# Mutations in an antibody Fv modelled against a Patescibacteria transporter

The target is a protein from the Patescibacteria group annotated as a transporter, and the sequence used may be only one domain of it. The binding site comprises a charged helix near the C terminus, the short stretch leading into it, and a loop near the N terminus.

Target sequence: MTGQTNLFEVLKSLQVSCDGVEYGFASVKEYQSNSDDRILGTFKENEGLTIIASKEYFETNNIQYEGPYAKLTIEVHTSLELVGLTAVLARKLADNQISANVVAGYYHDHIFVQYAVRQKAVEAIENLKEVQIK

Starting Fv: VH: QVQLQQPGTELVKPGASVKLSCKASGYTFTEYFMHWVKQRPGQGLEWIGHIYPDDGDTNYNEKFKRMATLTVDKSSSTAYMQLSSLTSEDSAVYYCARTEIGGGILDWYWGQGTSVTVSS VL: EIQMTQTTSSLSASLGDRVTISCRASQDIKGAVNWYQQKPDGTVKLLIYYANKLQSGVPSRFSGSGSGTDYSLTISNLEQEDIATYFCQQDKSMPRTFGGGTKLEIK

Here is the predicted structure of the unmutated complex.
Amino acid sequence: MTGQTNLFEVLKSLQVSCDGVEYGFASVKEYQSNSDDRILGTFKENEGLTIIASKEYFETNNIQYEGPYAKLTIEVHTSLELVGLTAVLARKLADNQISANVVAGYYHDHIFVQYAVRQKAVEAIENLKEVQIK
Amino acid sequence: QVQLQQPGTELVKPGASVKLSCKASGYTFTEYFMHWVKQRPGQGLEWIGHIYPDDGDTNYNEKFKRMATLTVDKSSSTAYMQLSSLTSEDSAVYYCARTEIGGGILDWYWGQGTSVTVSS
Amino acid sequence: EIQMTQTTSSLSASLGDRVTISCRASQDIKGAVNWYQQKPDGTVKLLIYYANKLQSGVPSRFSGSGSGTDYSLTISNLEQEDIATYFCQQDKSMPRTFGGGTKLEIK
Repeated sequence: MTGQTNLFEVLKSLQVSCDGVEYGFASVKEYQSNSDDRILGTFKENEGLTIIASKEYFETNNIQYEGPYAKLTIEVHTSLELVGLTAVLARKLADNQISANVVAGYYHDHIFVQYAVRQKAVEAIENLKEVQIK
Repeated sequence: QVQLQQPGTELVKPGASVKLSCKASGYTFTEYFMHWVKQRPGQGLEWIGHIYPDDGDTNYNEKFKRMATLTVDKSSSTAYMQLSSLTSEDSAVYYCARTEIGGGILDWYWGQGTSVTVSS
Repeated sequence: EIQMTQTTSSLSASLGDRVTISCRASQDIKGAVNWYQQKPDGTVKLLIYYANKLQSGVPSRFSGSGSGTDYSLTISNLEQEDIATYFCQQDKSMPRTFGGGTKLEIK
């Protein structure tokens, strides 16, 4: 399949970045439009509004949050057409005992991991660049 | 302040082993890979390997795998590199270096280096 | 493993000059190159990461460029403190490898 070949080539050029910011996830009952740059995104759920934002945002606004998390960005490619990239990334992290929360952006996939393991996670993902072609 | 303290010099005889230390301070030791780099005069820099202090996981340059062993002591925030079966070609400055996070984005904080001299 | 080549082992230039130091990888490294400065006292400092991104606290007279296999470090408006040896390093694949270095001297 063409998708399998494209995946292999994407993995060989894989670039992962982390901005070093501590992020968190929260659920709030009241939606309030906010243009604060520290908010990455929101997602409506039946239980409330999920907010993904920096730790600083939550602490400044006295909002309880789960975290801290690091945000890993897959720089080379966000693919709505690319088969299997998210599965490979999540499996690699799972093999390293790292829980992953994947957010597929328009341009890039982003992966949230516990902040303390951010460097291990980046190394694990980048080791995918050395996958053998057989 | 990130600091990596290394002893300044080590004198060793050919065929002997040496254990180099790198004491870290100013950051959470377990969260960052520790790297070791060799520099001989006129030879440039050679990456020896790295260790993840939290779990002791290591990765080595194959060139050094048979002579270098990386360990850590988490309680003292100290990384170690043991070099064995030394020859005069192993006389060099050996650096420890901590990487900053963010794949593709590396900020290496370097120790001052330990000068190892192998002579009879 | 990926070989990194700096064909120029030393350069002499005058204060205020613009110098360019080149580095070639043995295969496409997709911009995964860092540039380091080693001062005469042995102190090593990261200048540029990911080919063209300036490290925090590094003067803007340093810049990086390149793609594929060919990369360069440019120092504009050369200053006395820039006397050092400059190394490129690839972070594309293991083992991480360095160029042989380019020693910069001021006339």

All structures here are predictions, and each verdict on binding is computed from them rather than measured. Numbering is sequential along each chain. Antibody residues are marked VH or VL, and unmarked residues belong to the target.

In the starting model, VH E31 pairs with R118, VH D55 and VH D57 with K120, and VL R96 with E123. Each design is compared with its parent, the best design up to that point.

## 1. VH I101D

VH I101D, in CDR-H3, is predicted to be advantageous. The isoleucine packs against C18, R118 and Q119, whereas the aspartate lies against V122 and hydrogen-bonds to Q119 through its backbone. VH G102 gains a backbone hydrogen bond with C18, while VH F33 and VH T99 lose theirs to Q119. Since the new carboxylate sits near the like-charged E126, the benefit may come from a resettling of the loop. This design becomes the parent.

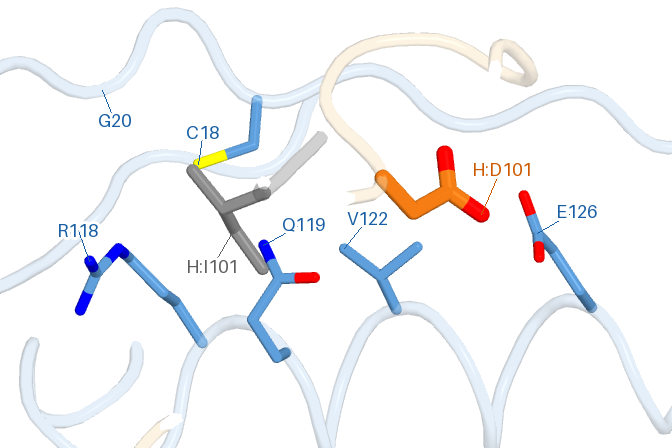
VH I101D near C18, R118, Q119, V122 and E126, with the old side chain in gray, the new one in orange and target residues in blue. Each close-up shows one of several predicted models, with close polar atoms joined by dashes; the text goes by what most predictions agree on, which may be fewer bonds.

## 2. VH D101R and VH G102D

Combining VH D101R with VH G102D is expected to give a stronger binder. The arginine keeps the backbone bond to Q119, extends along V122, E123 and E126, and forms a salt bridge with E123. VH D102 makes no consistent contact in this model, and the glycine's bond with C18 is gone. Elsewhere, VH Y52 gains packing on V117, VL R96 bonds to N127, and VH H50 leaves E123. A positive charge on this acidic face is a plausible cause of the gain, although the pair is not separated. Both mutations are carried forward.

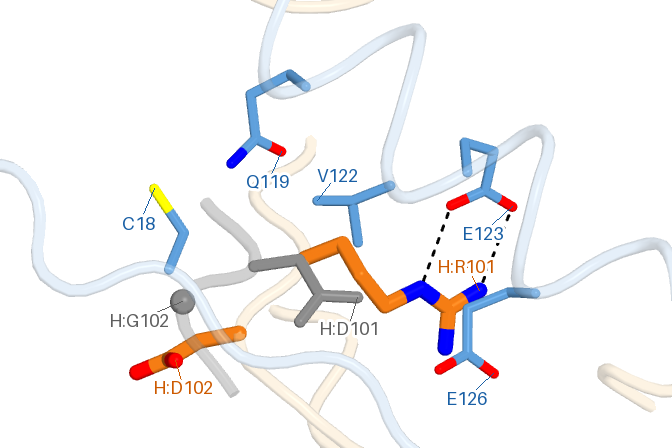
VH D101R and VH G102D with C18, Q119, V122, E123 and E126.

## 3. VH D57L and VH G103I

VH D57L with VH G103I is predicted to be strongly deleterious. In CDR-H2, the leucine gives up the aspartate's salt bridge and scarcely reaches K120. In CDR-H3, the isoleucine makes a backbone hydrogen bond with V16, which the glycine only grazes, but VL R96 loses its bond to N127. The missing charge pair, a less flexible loop, or both could be responsible. The parent is retained.

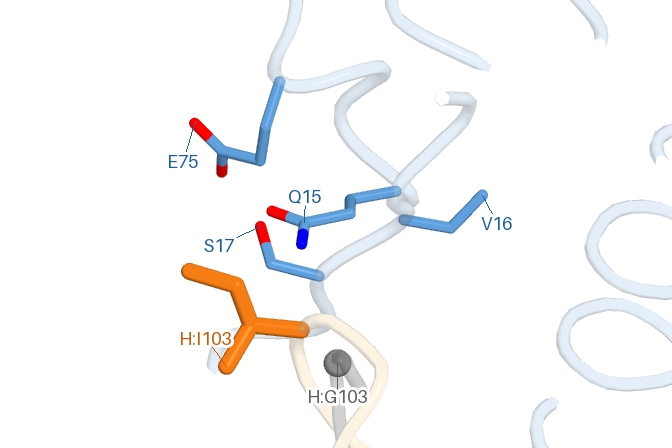
VH G103I beside Q15, V16, S17 and E75.

## 4. VH F33Y and VH D57A

The pair VH F33Y and VH D57A is expected to hurt. The tyrosine packs on K120 and E123 just as the phenylalanine does, with no new bond from its hydroxyl. The alanine forfeits both packing and the salt bridge with K120. That loss is shared with design 3 and is the likelier cause, though neither design isolates it. Both mutations are dropped.

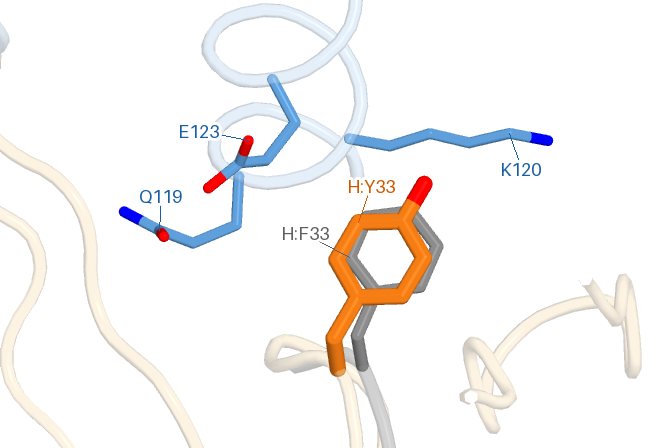
VH F33Y beside Q119, K120 and E123.

## 5. VH D55R

VH D55R is predicted to be severely damaging. The parent's aspartate forms a salt bridge with K120, and with arginine in its place the Fv cannot be positioned reliably on the target. Turning attraction to the lysine into repulsion is a reasonable explanation. The aspartate stays.

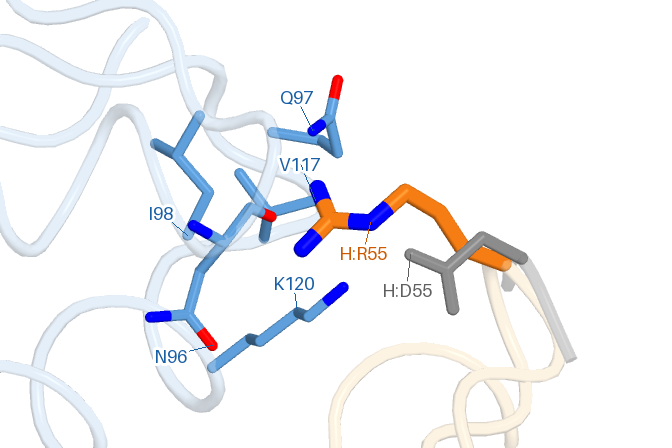
VH D55R laid onto the parent's pose, with N96, Q97, I98, V117 and K120.

## 6. VH D55Y and VL Y50F

With VH D55Y and VL Y50F, the Fv is expected to be a much weaker binder. No dependable complex emerges. VL Y50, in CDR-L2, only brushes K129 in the parent, so suspicion falls mainly on the loss of the acid that pairs VH position 55 with K120. Neither mutation is kept.

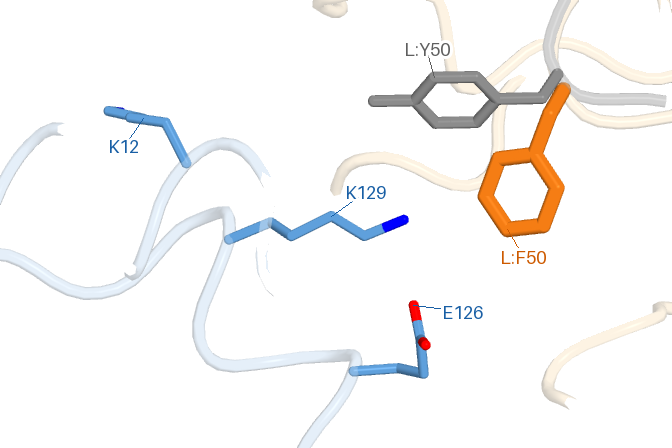
VL Y50F laid onto the parent's pose, near K12, E126 and K129.

## 7. VH Y52D

VH Y52D, in CDR-H2, is expected to hurt badly. The tyrosine packs against V117, Q119 and K120 and hydrogen-bonds to the backbone of A116, while the mutant has no well-defined binding mode. Aspartate might seem suited to the nearby lysine, but it is probably too short and polar to replace the ring. The parent stands.

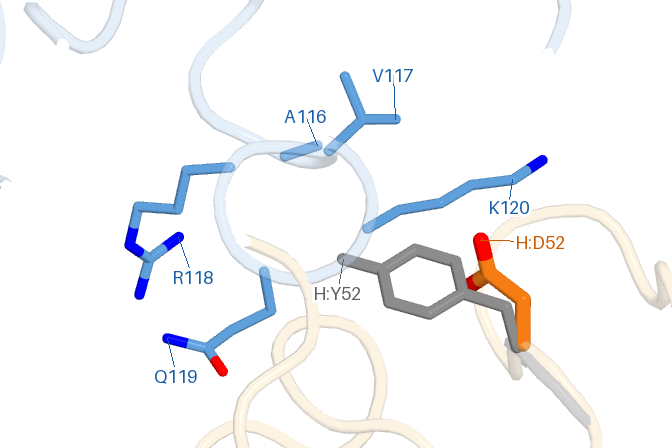
VH Y52D laid onto the parent's pose, alongside A116, V117, R118, Q119 and K120.

## 8. VH Y52G and VL D91E

Together, VH Y52G and VL D91E are predicted to be highly deleterious. The placement of the Fv is again uncertain. Glycine removes the whole side chain that spans A116 to K120, whereas VL D91, in CDR-L3, has only marginal contact with K129 in the parent. The missing tyrosine probably matters more, and both mutations are discarded.

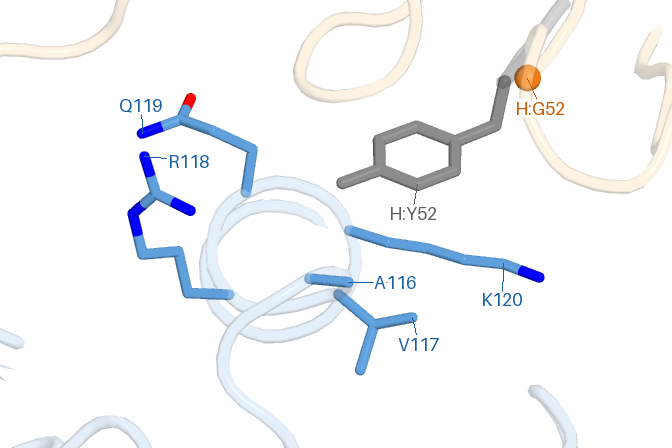
VH Y52G laid onto the parent's pose, with target residues A116 to K120.

## 9. VH Y52I

A much weaker binder is expected from VH Y52I. It yields no trustworthy model of the complex, which suggests that hydrophobicity alone is insufficient here. Branched isoleucine offers neither a flat ring for V117, Q119 and K120 nor a hydroxyl for A116. The tyrosine is retained.

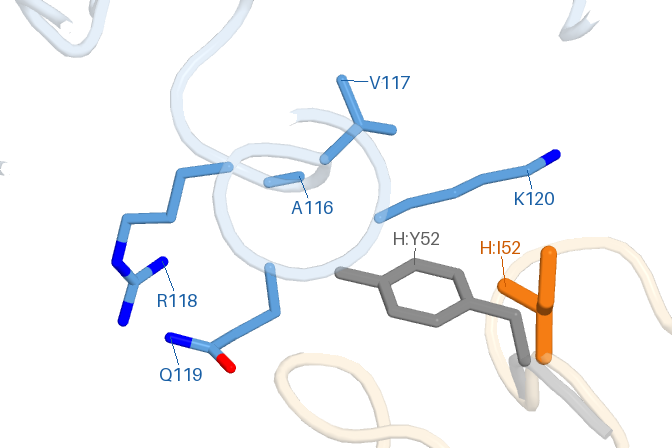
VH Y52I laid onto the parent's pose, facing A116 to K120.

## 10. VH D55Y and VL R96D

VH D55Y paired with VL R96D is predicted to be very damaging. The parent's VL R96, in CDR-L3, forms a salt bridge with E123 and a hydrogen bond with N127, and the mutant has no reliable pose. An aspartate there would face an acidic surface while K120 also loses a partner. Because design 6 fares poorly with VH D55Y too, the cost of VL R96D itself is unknown. The parent is unchanged.

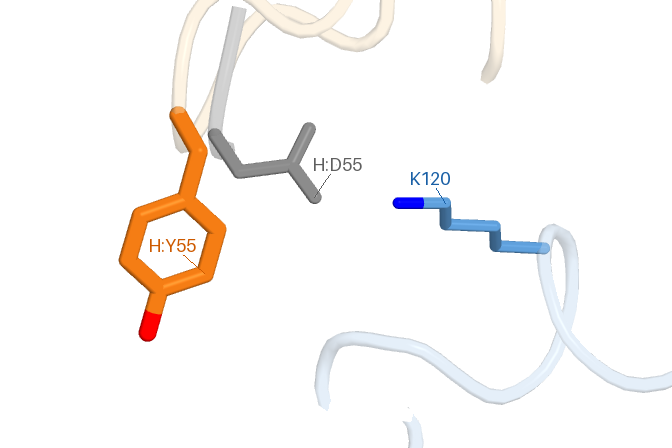
VH D55Y laid onto the parent's pose, next to K120.

## 11. VH E31R and VH Y32F

The CDR-H1 mutations VH E31R and VH Y32F are expected to hurt considerably. The glutamate packs on A116 and pairs with R118, whereas the arginine rests on Y115 with its charge close to that of R118. The phenylalanine keeps the packing on Q119 but lacks the tyrosine's hydrogen bond to R118. VL R96 also loses its bond to N127. Depriving R118 of these polar partners likely explains much of the decline, and neither mutation is adopted.

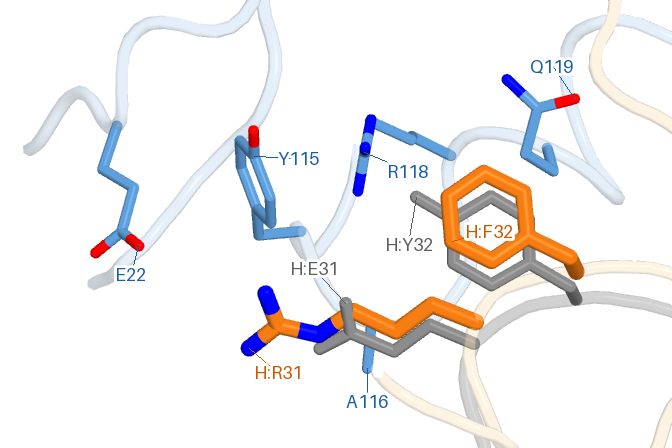
VH E31R and VH Y32F with E22, Y115, A116, R118 and Q119.

## 12. VH E31D and VH D54Y

VH E31D with VH D54Y is predicted to be beneficial. The shorter acid at VH position 31 preserves the salt bridge and the contact with A116, and now also packs on R118. In CDR-H2, VH D54 hardly meets A116 and V117, but the tyrosine packs against both. An aromatic ring should suit these nonpolar residues better than a carboxylate, though either mutation may contribute. This design is the new parent.

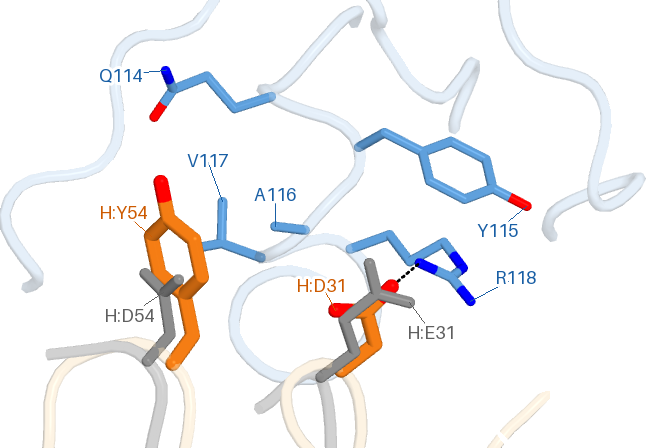
VH E31D and VH D54Y with Q114, Y115, A116, V117 and R118.

## 13. VH Y54K

VH Y54K is expected to give a weaker binder. The lysine still packs on A116 but loses V117. A slender, charged side chain presumably covers this patch less well than a ring, which supports a role for the tyrosine in design 12. The tyrosine stays.

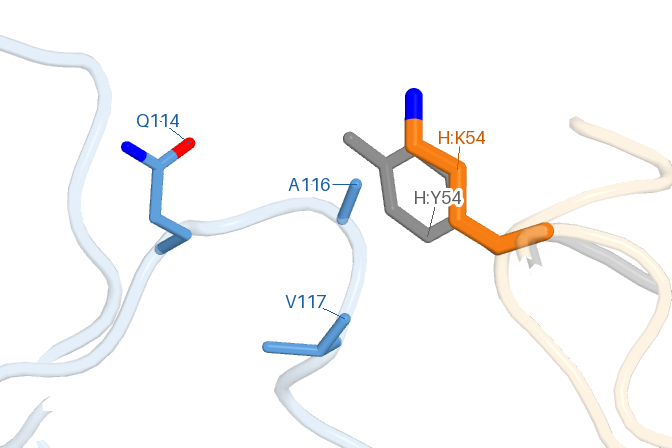
VH Y54K near Q114, A116 and V117.

## 14. VH Y52D and VL R96Y

The combination of VH Y52D and VL R96Y is predicted to be strongly deleterious. No convincing pose is found. In this parent, VL R96 bonds to N127 and pairs with E130, a salt bridge that tyrosine cannot make. However, VH Y52D alone is severely damaging in design 7, so little can be concluded about the VL mutation. Both are set aside.

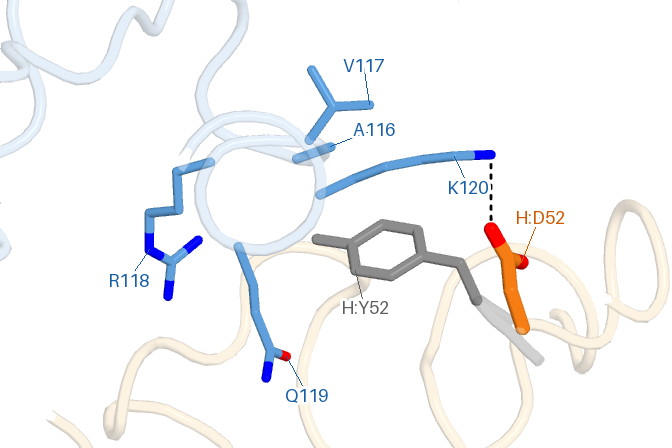
VH Y52D with A116, V117, R118, Q119 and K120.

## 15. VH Y52W

VH Y52W is expected to hurt substantially. Tryptophan still packs on V117, Q119 and K120, but the hydrogen bond to the A116 backbone disappears. VH Y54 also loses its packing on A116 and V117, as does VH D57 on K120. The larger ring seems to displace its neighbors, implying that this position needs tyrosine's size and hydroxyl as well as aromaticity. The parent is kept.

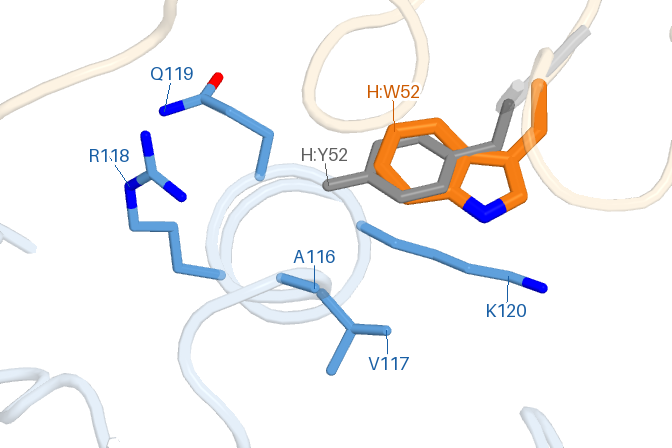
VH Y52W against target residues A116 to K120.

## 16. VH D31R

VH D31R is predicted to be damaging. The aspartate's salt bridge with R118 and its packing on A116 and R118 give way to contact with Y115 alone. Made singly, this mutation supports the inference from design 11 that an acid suits the position better than a base. It is not carried forward.

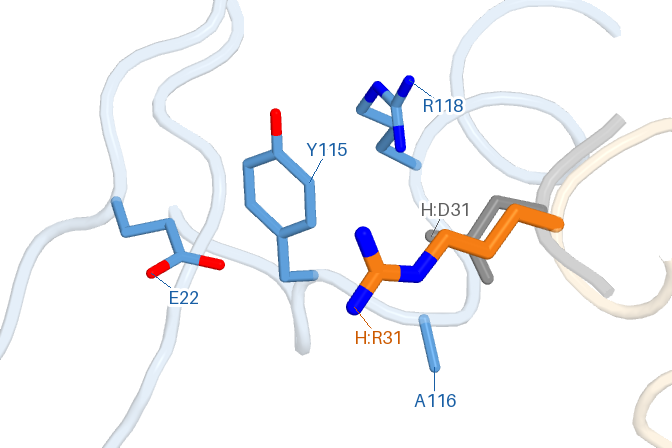
VH D31R with E22, Y115, A116 and R118.

## The best design and what the target favors

Design 12 is the best overall and is expected to be a much stronger binder than the starting Fv. It carries VH E31D, D54Y, I101R and G102D, with VL unchanged.

Final Fv: VH: QVQLQQPGTELVKPGASVKLSCKASGYTFTDYFMHWVKQRPGQGLEWIGHIYPYDGDTNYNEKFKRMATLTVDKSSSTAYMQLSSLTSEDSAVYYCARTERDGGILDWYWGQGTSVTVSS VL: EIQMTQTTSSLSASLGDRVTISCRASQDIKGAVNWYQQKPDGTVKLLIYYANKLQSGVPSRFSGSGSGTDYSLTISNLEQEDIATYFCQQDKSMPRTFGGGTKLEIK

Its interface is modelled with confidence. In this model VH D102 packs on S17 and bonds to the C18 backbone, VH G103 bonds with the V16 backbone, and CDR-L3 makes hydrogen bonds with K129 and E130.

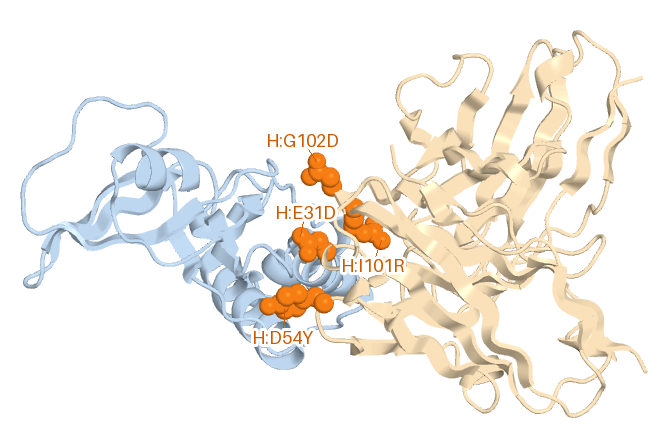
The final complex, with the target in pale blue, the Fv in pale orange and side chains that differ from the start as orange spheres.

The predictions favor a binder that matches the changing charge along the target helix. At the basic end, they favor an acid at VH 31 for R118 and aspartates at VH 55 and VH 57 for K120. Further along, arginines at VH 101 and VL 96 complement E123 and E130. The support for VH 57, VH R101 and VL 96 rests on contacts and on paired mutations.

Around A116 to K120, the models favor aromatic packing. VH 52 appears to need tyrosine specifically, and tyrosine at VH 54 covers A116 and V117. VH Y32 adds a hydrogen bond to R118, and VH F33 lies against K120 and E123. The predictions argue against positive charge at VH 31, VH 54 or VH 55, against removing the acids around K120, and against replacing VH Y52 with a smaller, aliphatic or bulkier residue.